# Nanobody mutations against a glycine cleavage H protein

The site posed a mixed chemical problem: a binder had to accommodate strand backbone, nonpolar side chains and several acidic groups on one small surface. The target was the lipoyl-binding domain of the probable glycine cleavage system H protein from Natronomonas pharaonis. All structures and effects on binding were computed, and none was tested by experiment.

Target sequence: VVRVGITDFAQDELGDIVFVELPSVGDRIEHEAEFGVIESIKAVSDLYAPVSGEVVAVNDDLEDAPELVNDDPFGDGWLLEVE

Starting nanobody: QVQLQESGGGLVQAGGSLRLSCAASGRLDERYIVGWYRQAPGKEREFVATIAYDGDTYYADSVKGRFTISRDNAKNTVYLQMNSLKPEDTAVYYCAALRILDTGRFIIFIEEEDYWGQGTQVTVSS

Computed backbone of the complex, before any changes:
């Protein structure tokens, strides 16, 4: 099981995050295939999977607090866990 | 294999300062983000600060402006300078070397390859 977040570089390039769309627990994602969407005040960007696997957890806090991706990208701002 | 040893904890009055040290037995290179986490009794472990190999630092909002993380690569040691301490900072502070893969846009944490210290107690009295 690995936990996936965005890098500090990526969150800085995107700017303030206002929306994150992620798959559901149980979905399968494939390397380099679209798996979600991230929207900032600057842009909407498709998310392409960095690994293949089954989604085993999703960070539900991002629905109400998407700014966690900017504020704590390596901690509470995580996106999903994949097996 | 990396072993981490924390030191510098203790009892301090509110408003005081402590400096924590985390000495590593193995090389802490770009495969790891090193940082400090803390756990107060009855609470979940929470993020405090991290420092990447290139020197970039990140802080929890609750400690910004009061805590400073730094590293000395020659001594293979990471430090946490804690100023303006408050009773709510009371916790066991853990040093961690978090195993990562950086793909440019994503950071992937491989938790089974992380290393953790045993923790050092910090107690701030009012």
């Amino acid at each position: 099981v690995v936990r996936v977040g965005i890098t500090d570089f990526a969150q800085d390039e995107l700017g303030d995050i206002v929306f994150v769309e992620l798959p559901s627990v149980g979905d399968r994602i494939e390397h380099e295939a679209e798996f979600g969407v991230i929207e900032s005040i600057k842009a909407v960007s498709d998310l392409y999977a960095p690994v293949s696997g089954e989604v085993v957890a999703v960070n539900d806090d991002l629905e109400d607090a998407p700014e966690l991706v900017n504020d704590d990208p390596f901690g509470d701002g995580w996106l999903l866990e994949v097996e | 294999q990396v072993q981490l040893q924390e030191s510098g904890g203790g009892l301090v009055q509110a408003g005081g300062s402590l400096r924590l040290s985390c000495a590593a037995s193995g090389r802490l290179d770009e495969r790891y983000i090193v940082g400090w986490y803390r756990q107060a009794p009855g609470k979940e472990r929470e993020f405090v600060a991290t420092i990447a190999y290139d020197g970039d630092t990140y802080y929890a909002d609750s400690v910004k402006g009061r805590f400073t993380i730094s590293r000395d690569n020659a001594k293979n040691t990471v430090y946490l300078q804690m100023n303006s301490l408050k009773p709510e900072d009371t916790a066991v502070y853990y040093c961690a070397a978090l195993r990562i893969l950086d793909t440019g846009r994503f950071i992937i944490f491989i938790e089974e390859e992380d290393y953790w210290g045993q923790g050092t107690q910090v107690t701030v009295s009012s």

Numbering is sequential along each chain, and residues belong to the nanobody unless assigned to the target. Initially, CDR3 lay along a target strand, with R105, I107 and F109 forming backbone hydrogen bonds to target T7, G5 and R3, respectively. Each mutant was compared with the parent sequence, the best design at that point.

Mutant 1. I107K placed a charge where isoleucine had rested against target G5, T7 and F74. It was predicted to be deleterious. No reliable binding pose emerged, perhaps because lysine is costly to desolvate in a largely nonpolar spot.

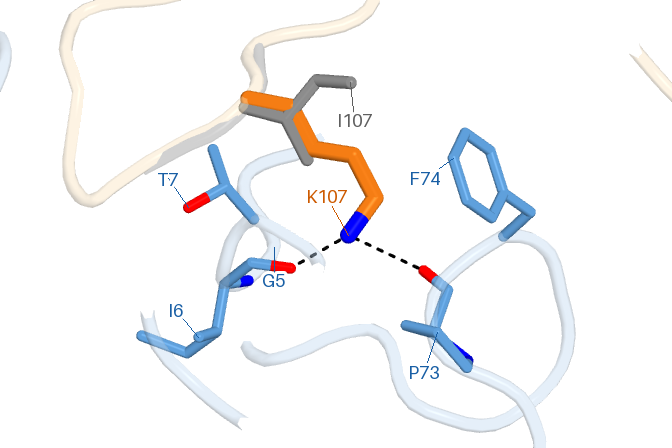
I107K is shown with the old side chain gray, the new one orange, and target G5, I6, T7, P73 and F74 blue. Each close-up shows one of several predicted models, with close polar atoms joined by dashes; the text goes by what most predictions agree on, which may be fewer bonds.

Mutant 2. I107K+F109Y+I110R replaced two CDR3 residues touching target F74, along with I110, which grazed target V2. The modelled interface deteriorated sharply. The nanobody could not be placed with confidence, and the further loss beyond I107K could not be assigned to either added mutation.

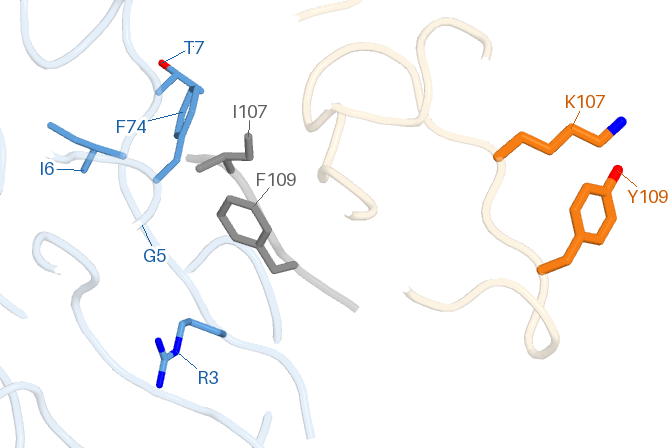
I107K and F109Y are overlaid on the earlier pose, beside target R3, G5, T7 and F74.

Mutant 3. In A52Y+R105L+I110R, CDR2 residue A52 had lacked a stable contact, R105 had hydrogen-bonded to target T7 and S45, and I110 had brushed target V2. The combination was predicted to be beneficial and became the parent sequence. L105 kept the bonds to target T7, and R110 settled against target V2. Y52, F47 and T50 now met target F74, while F109 left it and Y37 bonded to its backbone. Better enclosure of that ring may explain the gain, though no mutation was isolated.

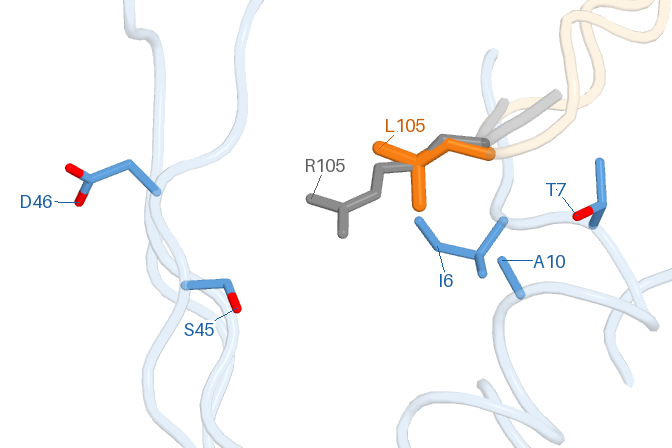
R105L is shown near target I6, T7, A10, S45 and D46.

Mutant 4. F109Y added a hydroxyl to a residue that lay against target R3 and paired with its backbone. This was expected to reduce affinity greatly. No dependable pose remained, suggesting that the ring's surroundings could not accommodate the extra polar group.

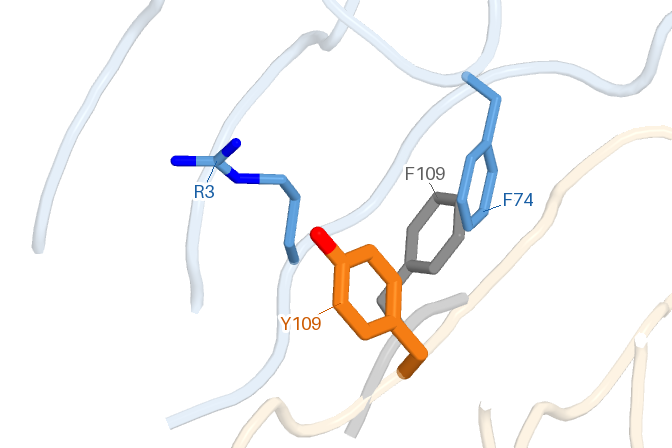
F109Y is shown beside target R3 and F74.

Mutant 5. D56K+I100L+F109Y combined the same mutation beside target R3 with changes at CDR2 and CDR3 positions lacking steady contacts. The prediction was strongly deleterious. The pose was again uncertain, and F109Y alone could have accounted for that.

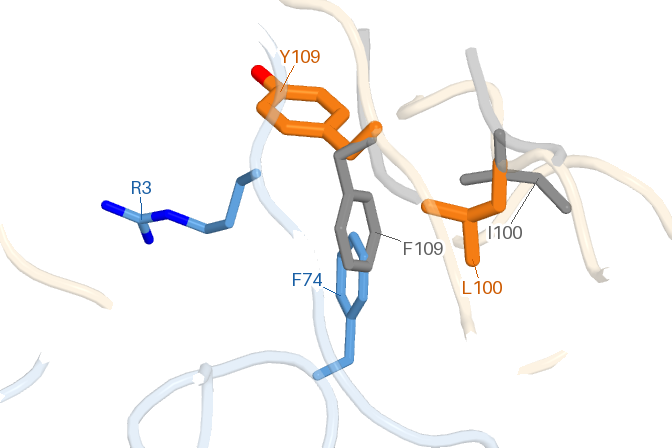
F109Y and I100L appear with target R3 and F74.

Mutant 6. I107K was made in the current parent sequence, where isoleucine still touched target G5, T7 and F74. The modelled interface deteriorated. This time lysine held its place and added hydrogen bonds to the backbone of target I6 and P73, while F109 lost its packing against target R3. The new bonds probably did not repay the cost of burying a charge.

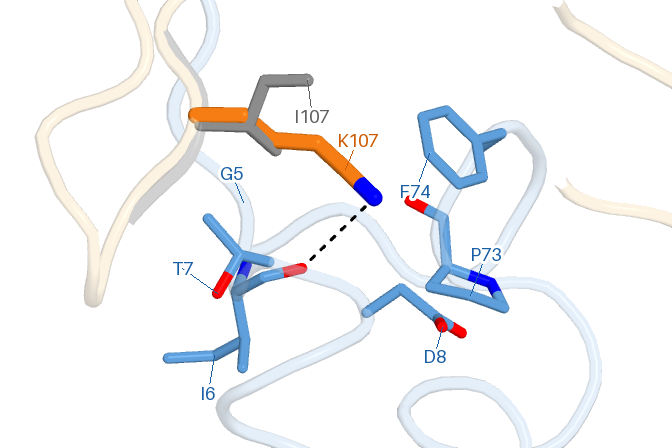
I107K is shown among target G5, I6, T7, D8, P73 and F74.

Mutant 7. T50W+L105W+I107W enlarged two residues touching target F74, plus L105, which bonded to target T7. A large reduction in affinity was expected. W50 still met target F74, W105 reached target A10 and L14, and W107 spread along the strand and onto target W78. However, I33, Y37 and F47 all lost hold of target F74, so the added bulk may have displaced them.

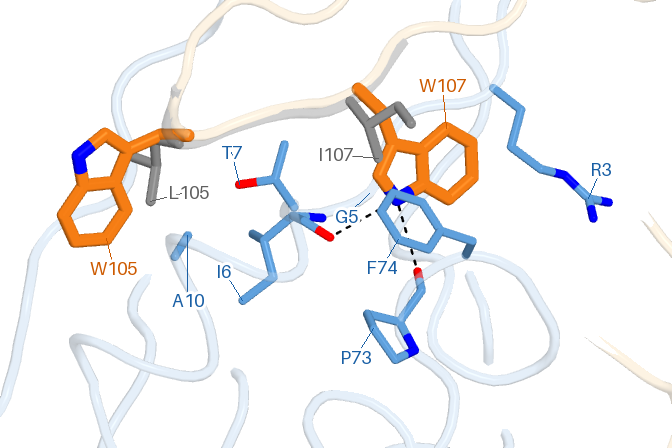
I107W and L105W appear with target R3, G5, T7, A10 and F74.

Mutant 8. D102E+I107L+E111D made conservative CDR3 changes. D102 had skimmed target T7, I107 had covered target G5, T7 and F74, and E111 had formed a salt bridge with target R3. The set was predicted to be highly deleterious. The salt bridge survived and E102 leaned on target T7, but L107 no longer packed against target G5, and G104 and L105 lost hydrogen bonds to target T7. Side-chain shape apparently mattered even with the chemistry preserved.

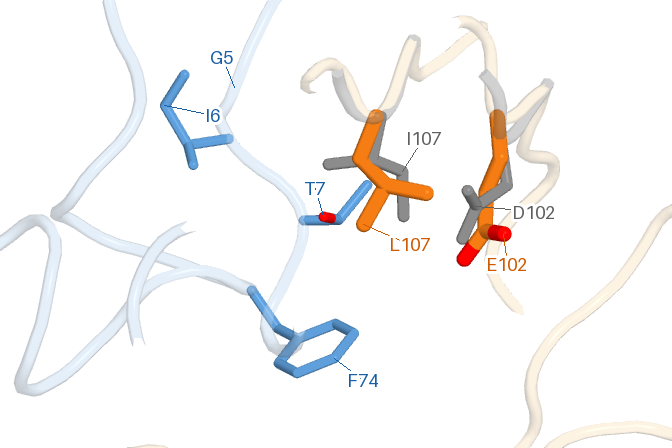
I107L and D102E are shown with target G5, I6, T7 and F74.

Mutant 9. Y58F+D102G+F109I altered a CDR2 contact with target D8 and F74, a glancing contact with target T7, and the partner of target R3. The modelled interface deteriorated severely. Without a trustworthy pose, the effects of the lost hydroxyl, added flexibility and missing ring could not be separated.

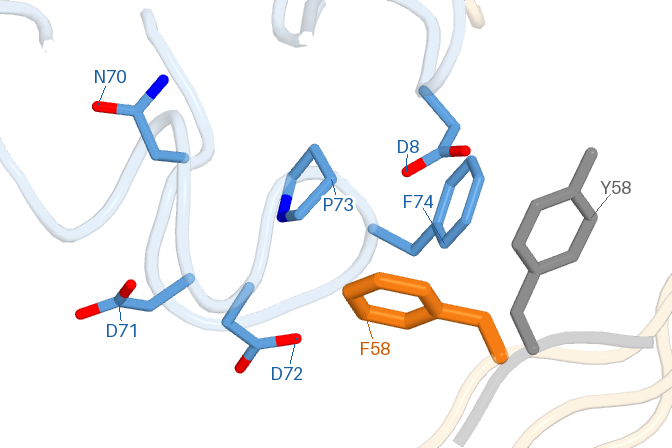
Y58F is shown near target D8 and residues N70 to F74.

Mutant 10. Y52K+Y58N+E111L removed two tyrosines bordering target F74 and the salt bridge to target R3. Predicted affinity fell steeply. K52 still touched target F74 and L111 lay against target R3, but N58 made only faint contact. Y37, F47 and T50 lost target F74, although F109 regained it. The tyrosines may have supported the pocket around that ring.

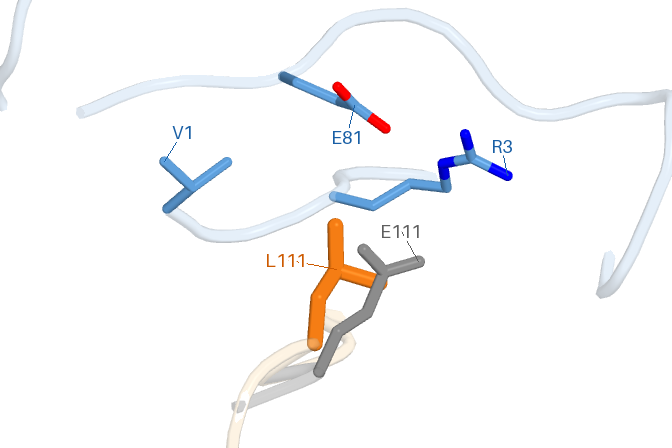
E111L is shown with target V1, R3 and E81.

Mutant 11. D56K+R99E+T103N changed CDR2 and CDR3 residues that had no persistent target contact. The modelled interface improved, and this became the parent sequence. The new residues made no steady contacts either, but Y52 gained packing and a hydrogen bond with target D8, and L101 replaced I108 against target P50. E111 lost both its salt bridge to target R3 and its unfavorable approach to target E81. The benefit therefore seemed indirect.

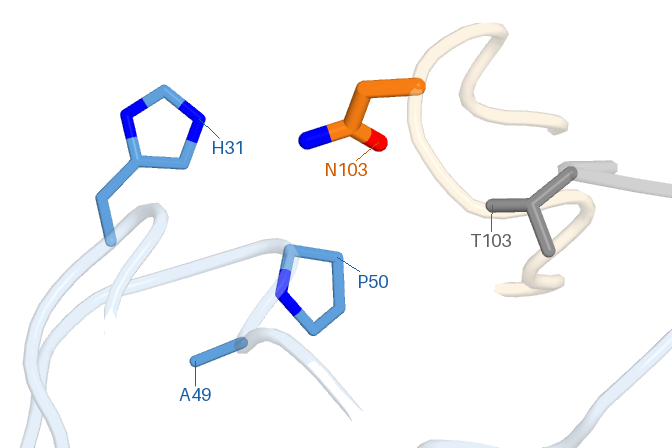
T103N appears near target H31, A49 and P50, with the old binder overlaid on the new pose.

Mutant 12. In I107V+I108N+E111R, I107 had contacted target G5, I6 and F74, I108 had covered target V2 and V4, and E111 had grazed target V1. The mutations were expected to reduce affinity substantially. No convincing pose was found, possibly because the strand-pairing segment had lost nonpolar surface.

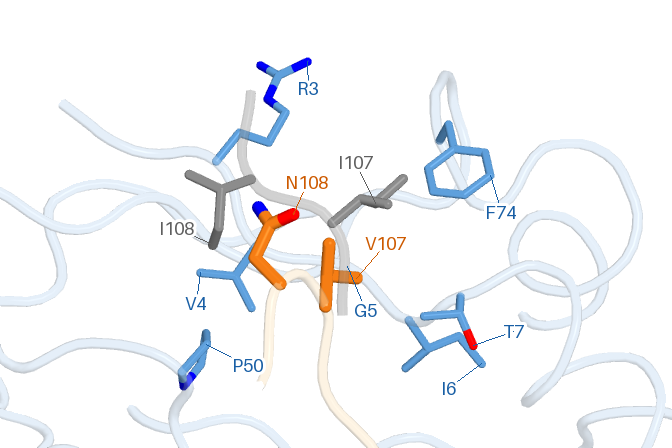
I107V and I108N appear with target R3 to T7, P50 and F74.

Mutant 13. R110F substituted a ring for the arginine lying against target V2. It was predicted to be deleterious. F110 kept that contact, but E111 again approached target E81. Arginine's positive charge may have helped offset these neighboring acids.

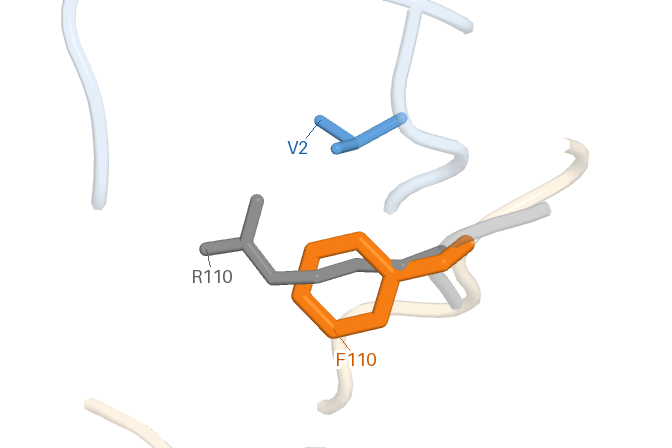
R110F is shown beside target V2.

Mutant 14. L101A+N103F+I107N shortened a residue touching target P50, enlarged one without steady contacts, and put an amide against target G5, I6 and F74. A marked deterioration of the modelled interface followed. The pose was unresolved, plausibly because hydrophobic packing had been removed.

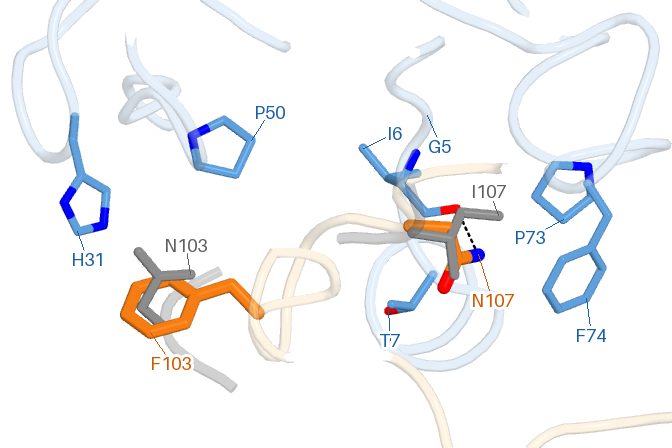
I107N and N103F appear with target G5, I6, H31, P50 and F74.

Mutant 15. I100L moved the branch point of a CDR3 side chain that only brushed target T7. It was expected to enhance affinity and was carried into the parent sequence. L100 remained peripheral, while Y52 gained contact with target F9. A subtle repositioning was possible, but the local contacts did not explain the gain.

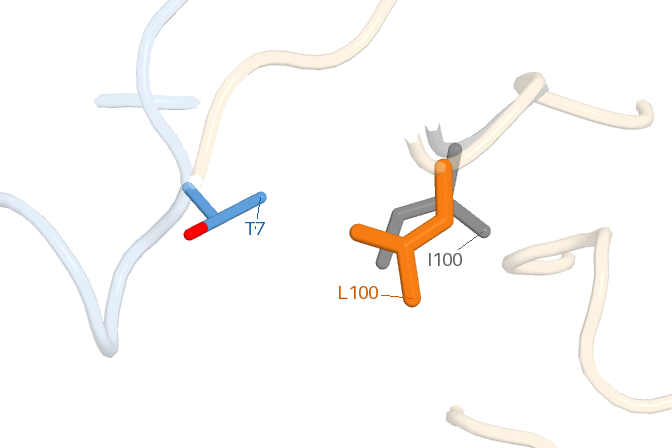
I100L is shown near target T7.

Mutant 16. I33L made the same exchange at a CDR1 residue resting on target F74. The change was predicted to be deleterious and was not kept. Leucine retained the contact, so any explanation in terms of fit remained an inference.

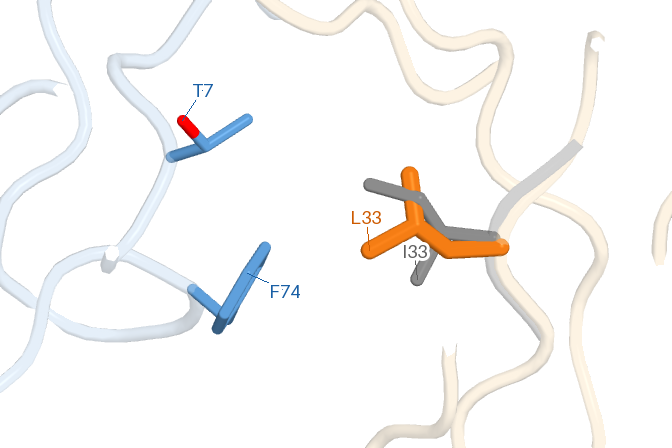
I33L is shown with target T7 and F74.

The best design was mutant 15, carrying A52Y+D56K+R99E+I100L+T103N+R105L+I110R. Its predicted interface was confident and far better than the starting one.

Final sequence: QVQLQESGGGLVQAGGSLRLSCAASGRLDERYIVGWYRQAPGKEREFVATIYYDGKTYYADSVKGRFTISRDNAKNTVYLQMNSLKPEDTAVYYCAALELLDNGLFIIFREEEDYWGQGTQVTVSS

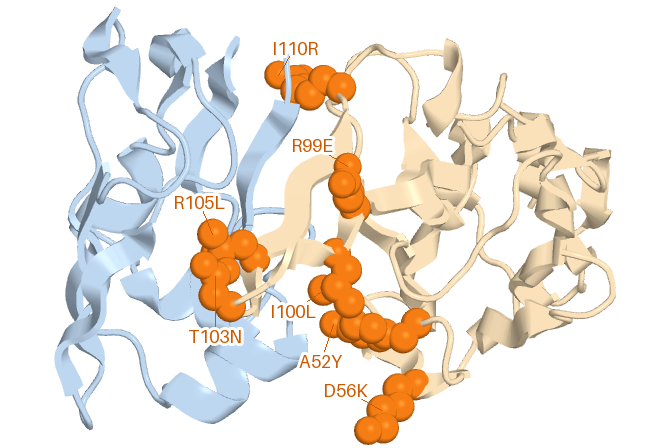
The final complex shows the target in pale blue, the binder in pale orange, and side chains differing from the start as orange spheres.

Overall, the predictions favored a binder that paired CDR3 with the target's N-terminal strand and enclosed target F74. The exact register was uncertain, because the final model shifted the pairing by one residue: G104, F106, I108 and R110 bonded to target T7, G5, R3 and V1, respectively. There, F106 faced target F74, I107 met target P50, F109 met target V2, and R110 formed a salt bridge with target E81. In this segment, the favored side chains were nonpolar I107 and F109 and positively charged R110.

Around target F74, the final model placed I33, F47, T50, Y58 and L98, with Y37 bonding to the target backbone and Y52 engaging target D8 and F9. The predictions favored retaining this largely aromatic and aliphatic lining. Single mutations argued against lysine at binder position 107, tyrosine at 109, phenylalanine at 110 and leucine at 33. Combined mutations also cautioned against crowding the site with tryptophans or removing the CDR2 tyrosines.